Student: The target is a C-terminal, gp53-like domain of a putative tail fiber protein from Enterobacteriaceae, and the binder is a nanobody. Where do they meet?

Target: MQLGKNGWSCNPRTGLIEQWGQGGALGNDGSRYESFPHYMTAAFSATVTAINMPKNGVRGGDMGAYNLSSSGMLVTNDDYPVEGYYWRVIGYTPTC

Starting nanobody: EVQLVESGGGLVQAGGSLRLSCVASGITLGKNLNAWYRQPPGNERDWVATIHKKNANYADSVKGRFTVSRDNAKNTLYLQMNSLEPEDTATYYCWDVRYEIWGQGTLVTVSS

Tutor: Mostly on the target's strands, around acidic Asp29 and Asp78, polar Ser31 and Thr76, and Tyr33, Tyr66 and Leu74, with loop residues such as Asn67 alongside. Numbering is sequential along each chain, without an antibody scheme. All structures and outcomes here are computed predictions, not measurements.

Student: Is binding better after the nanobody replacements p.Thr50Asp and p.Asn57Ser?

Tutor: No, it is predicted to be far worse. Both original CDR2 residues touch target Ser31, Asn57 through hydrogen bonds. The variant has no reliable pose, and the replacements' effects cannot be separated.

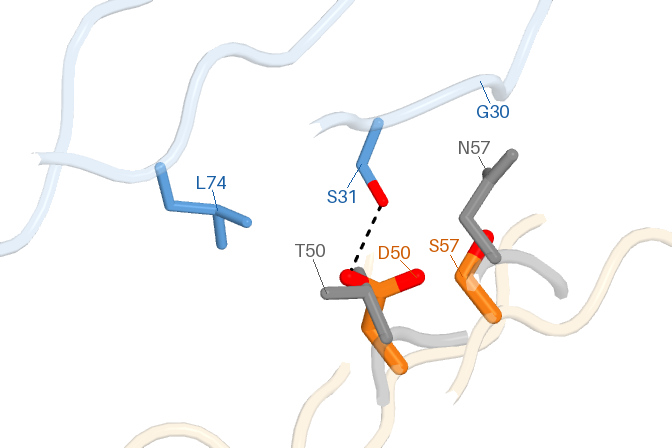
Binder p.Thr50Asp and p.Asn57Ser near target Gly30, Ser31 and Leu74, with old side chains gray, new ones orange and target residues blue. Only one of the repeated predictions is pictured each time, with dashes for its possible hydrogen bonds; the text counts only contacts that most of the models share.

Student: Is the variant with p.Asn55Leu and p.Trp95Phe worse than the starting design?

Tutor: Yes, much worse in the prediction. Asn55 in CDR2 hydrogen-bonds to the backbone of target Asn28 and Asp29, while Trp95 in CDR3 rests against target Tyr66 and Asn67. Losing either the amide or the larger ring could matter, but no dependable pose emerges.

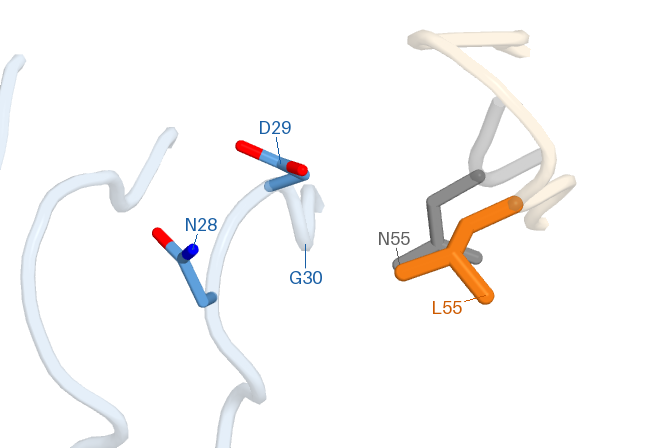
Binder p.Asn55Leu beside target Asn28, Asp29 and Gly30.

Student: Predict the consequence of p.Lys53Asn with p.Val97Arg for target engagement.

Tutor: Probably stronger engagement, so this becomes the current lead. Position 53 in CDR2 trades salt bridges with target Asp29, Asp78 and Asp79 for a hydrogen bond to Asp29. In CDR3, Arg97 keeps valine's contact with target Tyr66, hydrogen-bonds to Thr76 and pairs with Asp78. Binder Glu100 also meets target Tyr66. Arginine's reach and charge plausibly help, though the replacements come together.

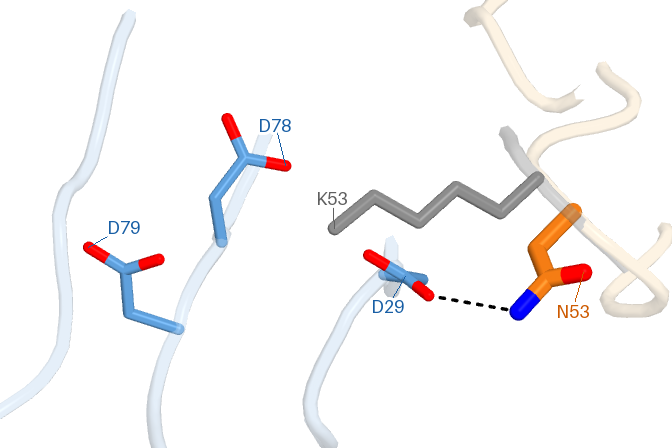
Binder p.Lys53Asn near target Asp29, Asp78 and Asp79.

Student: Does binding improve after p.Asn57Glu and p.Trp95Gln?

Tutor: No, it is expected to be far worse, with no trustworthy pose. Glutamate brings negative charge where Asn57 bonds to target Ser31, and glutamine removes the ring against target Tyr66 and Asn67. Either might be responsible.

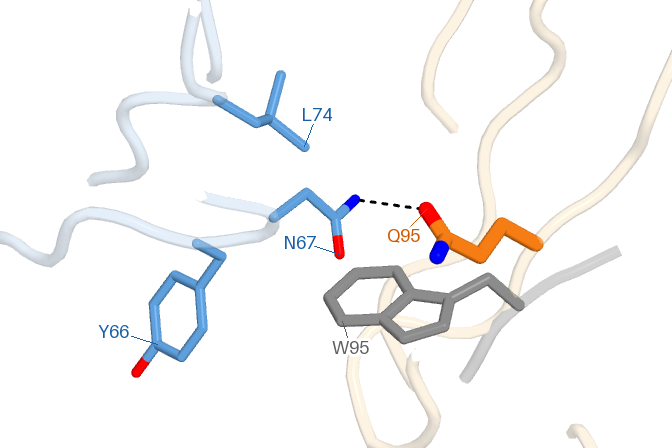
Binder p.Trp95Gln near target Tyr66, Asn67 and Leu74.

Student: Is the variant with p.Asn53Ala and p.Asn57Thr worse than the current lead?

Tutor: Yes, by a large predicted margin. The asparagines hydrogen-bond to target Asp29 and Ser31, respectively. Alanine's side chain cannot do that and threonine may lack the reach, but the pose is too uncertain to tell.

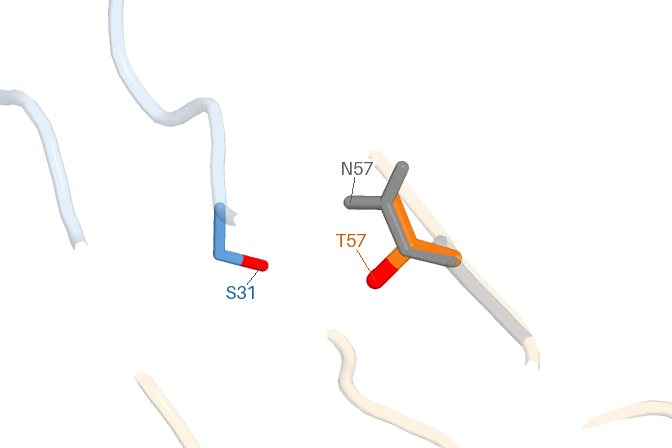
Binder p.Asn57Thr beside target Ser31, with the variant superimposed on the earlier design's pose.

Student: What do p.His52Arg and p.Arg97Leu do to engagement?

Tutor: They probably weaken it greatly. Arg52 in CDR2 keeps histidine's contact with target Asp29 and adds salt bridges to Asp29 and Asp78. Leu97 still touches target Tyr66 but loses the bonds to Thr76 and Asp78, which may outweigh that gain.

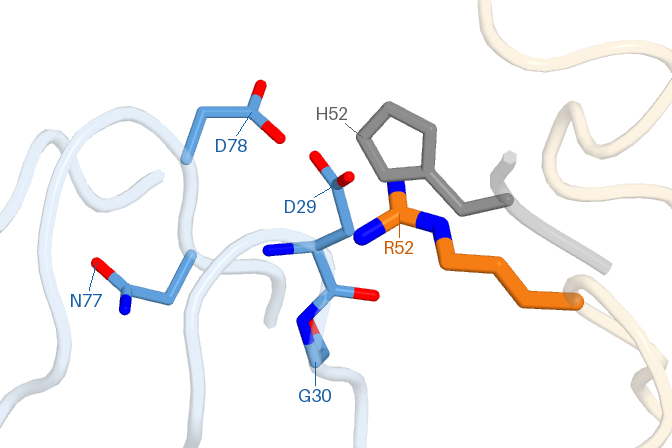
Binder p.His52Arg near target Asp29, Gly30 and Asp78.

Student: Is binding better after p.Arg97Phe?

Tutor: No, the prediction is far worse, and the binder has no clear placement. A phenyl ring might suit target Tyr66, but it cannot reproduce arginine's bonds to Thr76 and Asp78.

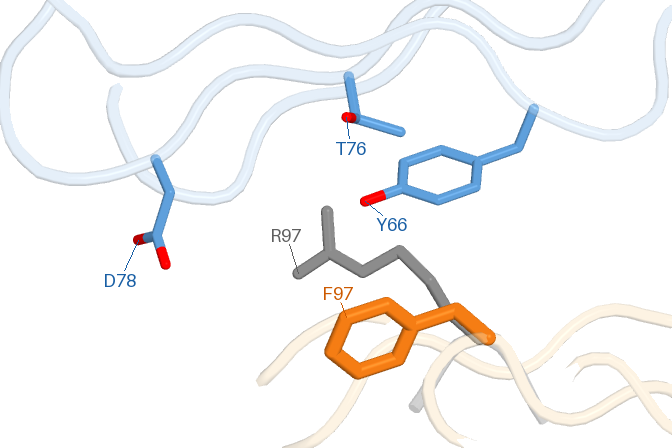
Binder p.Arg97Phe near target Tyr66, Thr76 and Asp78.

Student: Is the variant with p.Thr50Asp alone worse than the current lead?

Tutor: Yes, far worse as modelled, without a reliable pose. Thr50 only grazes target Ser31 and Leu74 in the current lead, yet this replacement is damaging by itself. Burying a charge beside leucine may be costly.

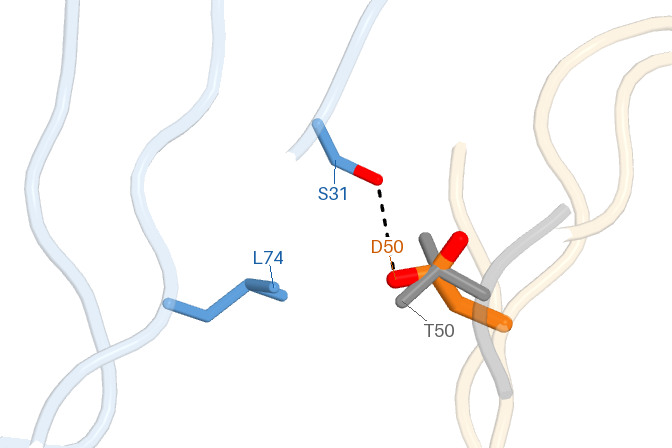
Binder p.Thr50Asp beside target Ser31 and Leu74.

Student: Predict the consequence of p.Arg97Leu on its own.

Tutor: Probably much weaker engagement. Contact with target Tyr66 survives, while the bonds to Thr76 and Asp78 disappear. This replacement is enough to explain the earlier pair's decline, so Arg52 remains unjudged.

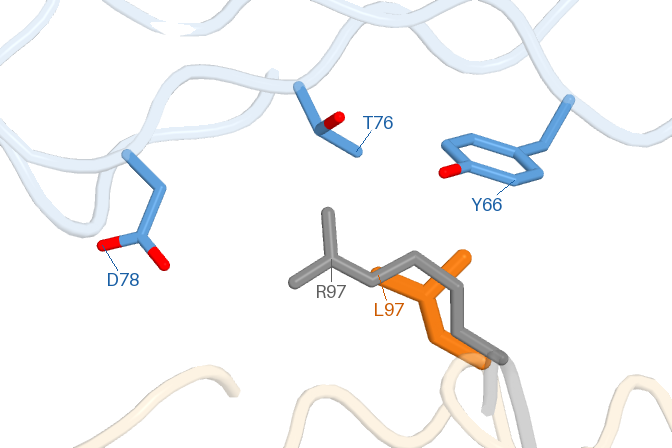
Binder p.Arg97Leu near target Tyr66, Thr76 and Asp78.

Student: Does p.Thr50Tyr improve binding?

Tutor: No, predicted binding is far worse. Threonine's light touch on target Ser31 and Leu74 gives way to an unresolved pose. The space is perhaps too tight for a ring.

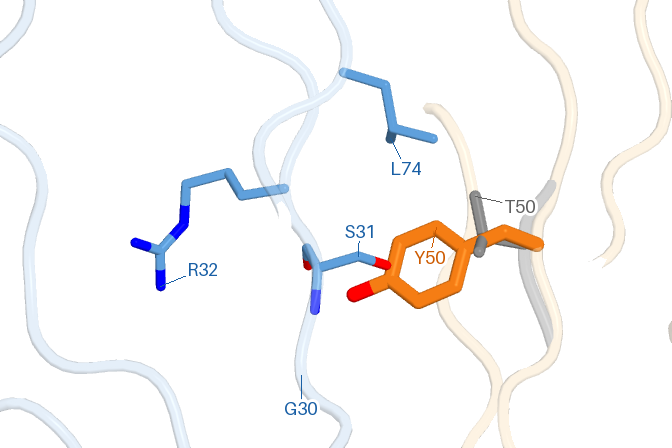
Binder p.Thr50Tyr near target Ser31, Arg32 and Leu74, with the variant superimposed on the earlier design's pose.

Student: Is the p.His52Lys variant worse than the current lead?

Tutor: No, it is predicted to bind better, and it becomes the current lead. Lysine keeps histidine's contact with target Asp29 and adds salt bridges to Asp29 and Asp78. A flexible, dependably positive side chain seems to suit this acidic patch. Binder Thr50 also settles against target Ser31, and binder Asn55 against target Asp29.

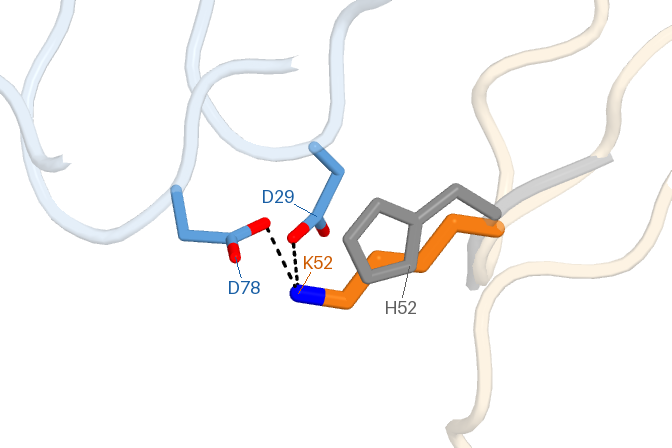
Binder p.His52Lys beside target Asp29 and Asp78.

Student: How does p.Arg97Tyr affect engagement?

Tutor: It probably weakens it sharply. Tyrosine touches target Tyr66 but loses the bonds to Thr76 and Asp78, even though binder Leu33 gains contacts with target Tyr66 and Leu74. As with leucine and phenylalanine, nonpolar surface seems a poor substitute for arginine's charged tip.

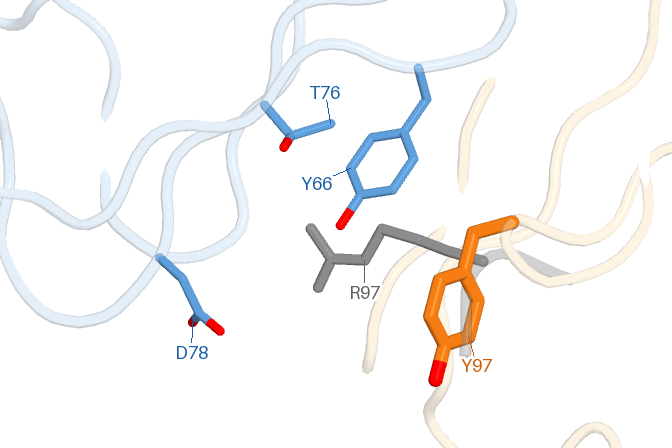
Binder p.Arg97Tyr near target Tyr66, Thr76 and Asp78.

Student: Is binding better after p.Asn53Arg?

Tutor: Not better; the prediction is about unchanged, so Asn53 stays. Its hydrogen bond to target Asp29 becomes a salt bridge. Apparently either kind of polar partner serves here.

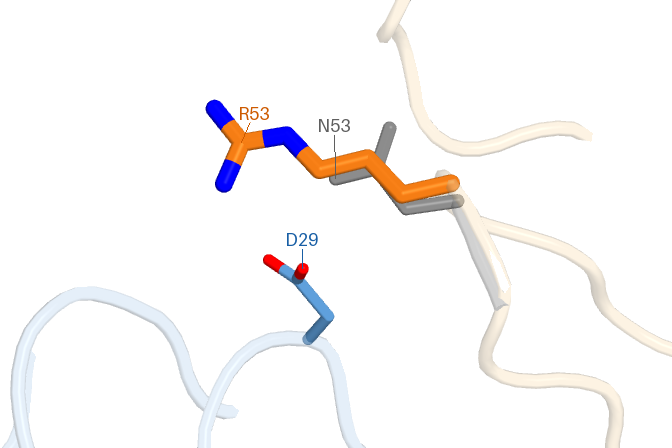
Binder p.Asn53Arg beside target Asp29.

Student: Is the p.Thr50Val variant worse than the current lead?

Tutor: Yes, it is modelled as worse. Valine keeps the contact with target Ser31 and adds Leu74, but binder Asn57 loses its hydrogen bond to target Ser31, and binder Asn53 its packing against target Asp29. Since valine is about threonine's size, the hydroxyl may help position the loop.

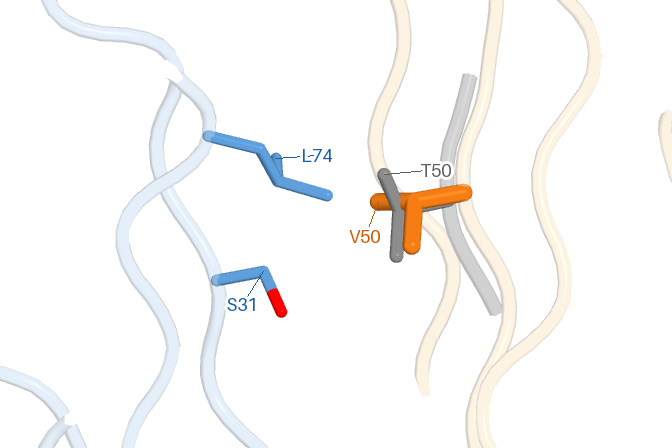
Binder p.Thr50Val beside target Ser31 and Leu74.

Student: Predict the consequence of p.Ala56Ile.

Tutor: Probably stronger engagement, making this the current lead. Neither side chain at this CDR2 position touches the target consistently, but binder Thr50 gains a hydrogen bond to target Ser31 and contact with Leu74. Branched isoleucine may steady the loop, though the contacts do not establish how.

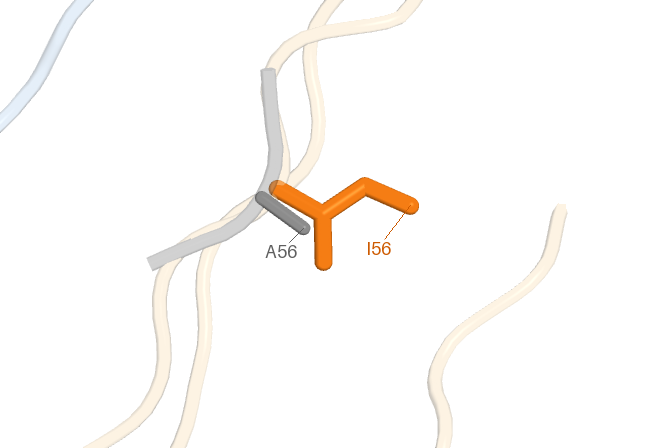
Binder p.Ala56Ile, with no target residue close enough to draw.

Student: Is binding better after p.Glu100Gln?

Tutor: No, it is expected to be about the same, and Glu100 stays. Both side chains lie against target Tyr66, suggesting that this CDR3 contact does not depend on charge.

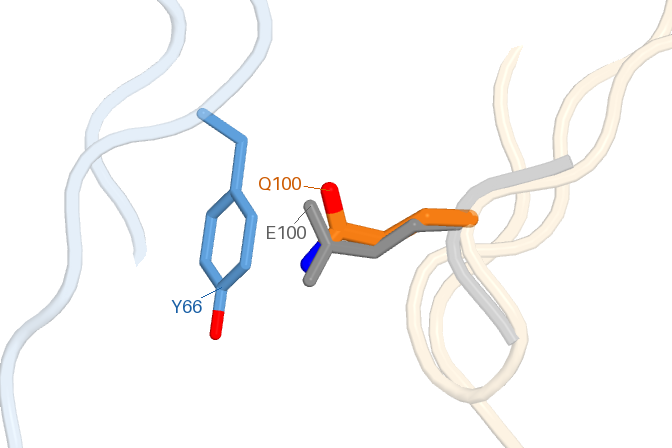
Binder p.Glu100Gln beside target Tyr66.

Student: Is the p.Lys54Gly variant worse than the current lead?

Tutor: No, it is predicted to be roughly equivalent, so Lys54 stays. Neither residue makes lasting target contact from this CDR2 position, which may explain the tolerance.

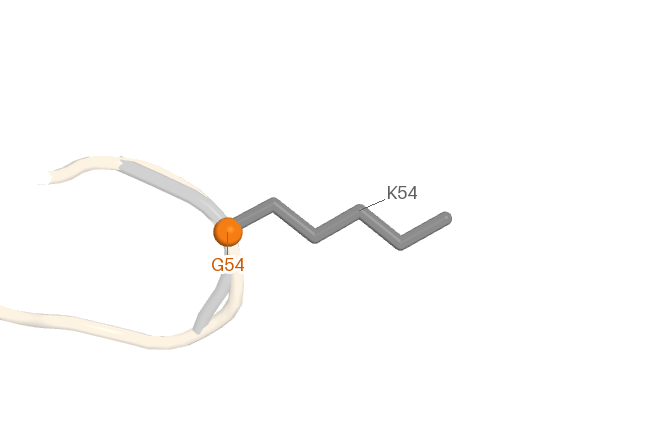
Binder p.Lys54Gly, with no target residue close enough to draw.

Student: Which design is best overall?

Tutor: The one carrying p.His52Lys, p.Lys53Asn, p.Ala56Ile and p.Val97Arg. Its interface is modelled with confidence, and its predicted binding is far better than the starting design's.

Final nanobody: EVQLVESGGGLVQAGGSLRLSCVASGITLGKNLNAWYRQPPGNERDWVATIKNKNINYADSVKGRFTVSRDNAKNTLYLQMNSLEPEDTATYYCWDRRYEIWGQGTLVTVSS

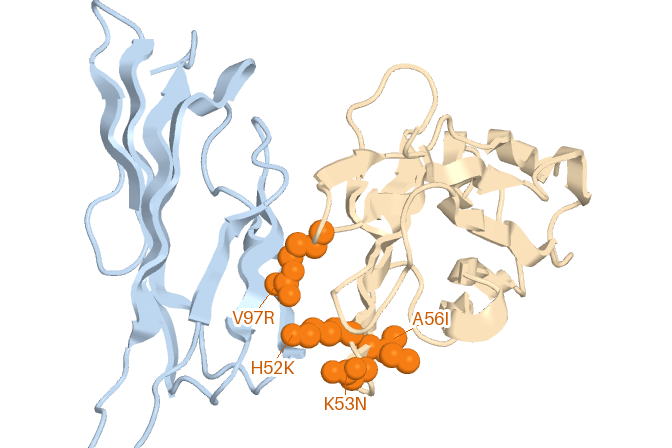
The whole final complex, with the target pale blue, the binder pale orange and side chains that differ from the start as orange spheres.

Student: What does this target want from a binder?

Tutor: The predictions favor positive side chains that reach its acidic patch: Lys52 for target Asp29 and Asp78, and Arg97 for target Asp78, Thr76 and Tyr66. They favor small, polar Thr50 against target Ser31 and Leu74, a polar partner for target Asp29 at binder position 53, and isoleucine over alanine at 56.

The modelled interface also uses binder Trp47 against target Tyr33 and Leu74, and binder Tyr37, Trp95 and Trp102 around target Asn67. Binder Asn55, Asn57 and Trp95 seem worth keeping, although they are only ever replaced in pairs of changes. Binder positions 54 and 100 look more forgiving. The predictions argue against leucine or aromatic rings at 97, and against negative charge, bulk or loss of the hydroxyl at 50.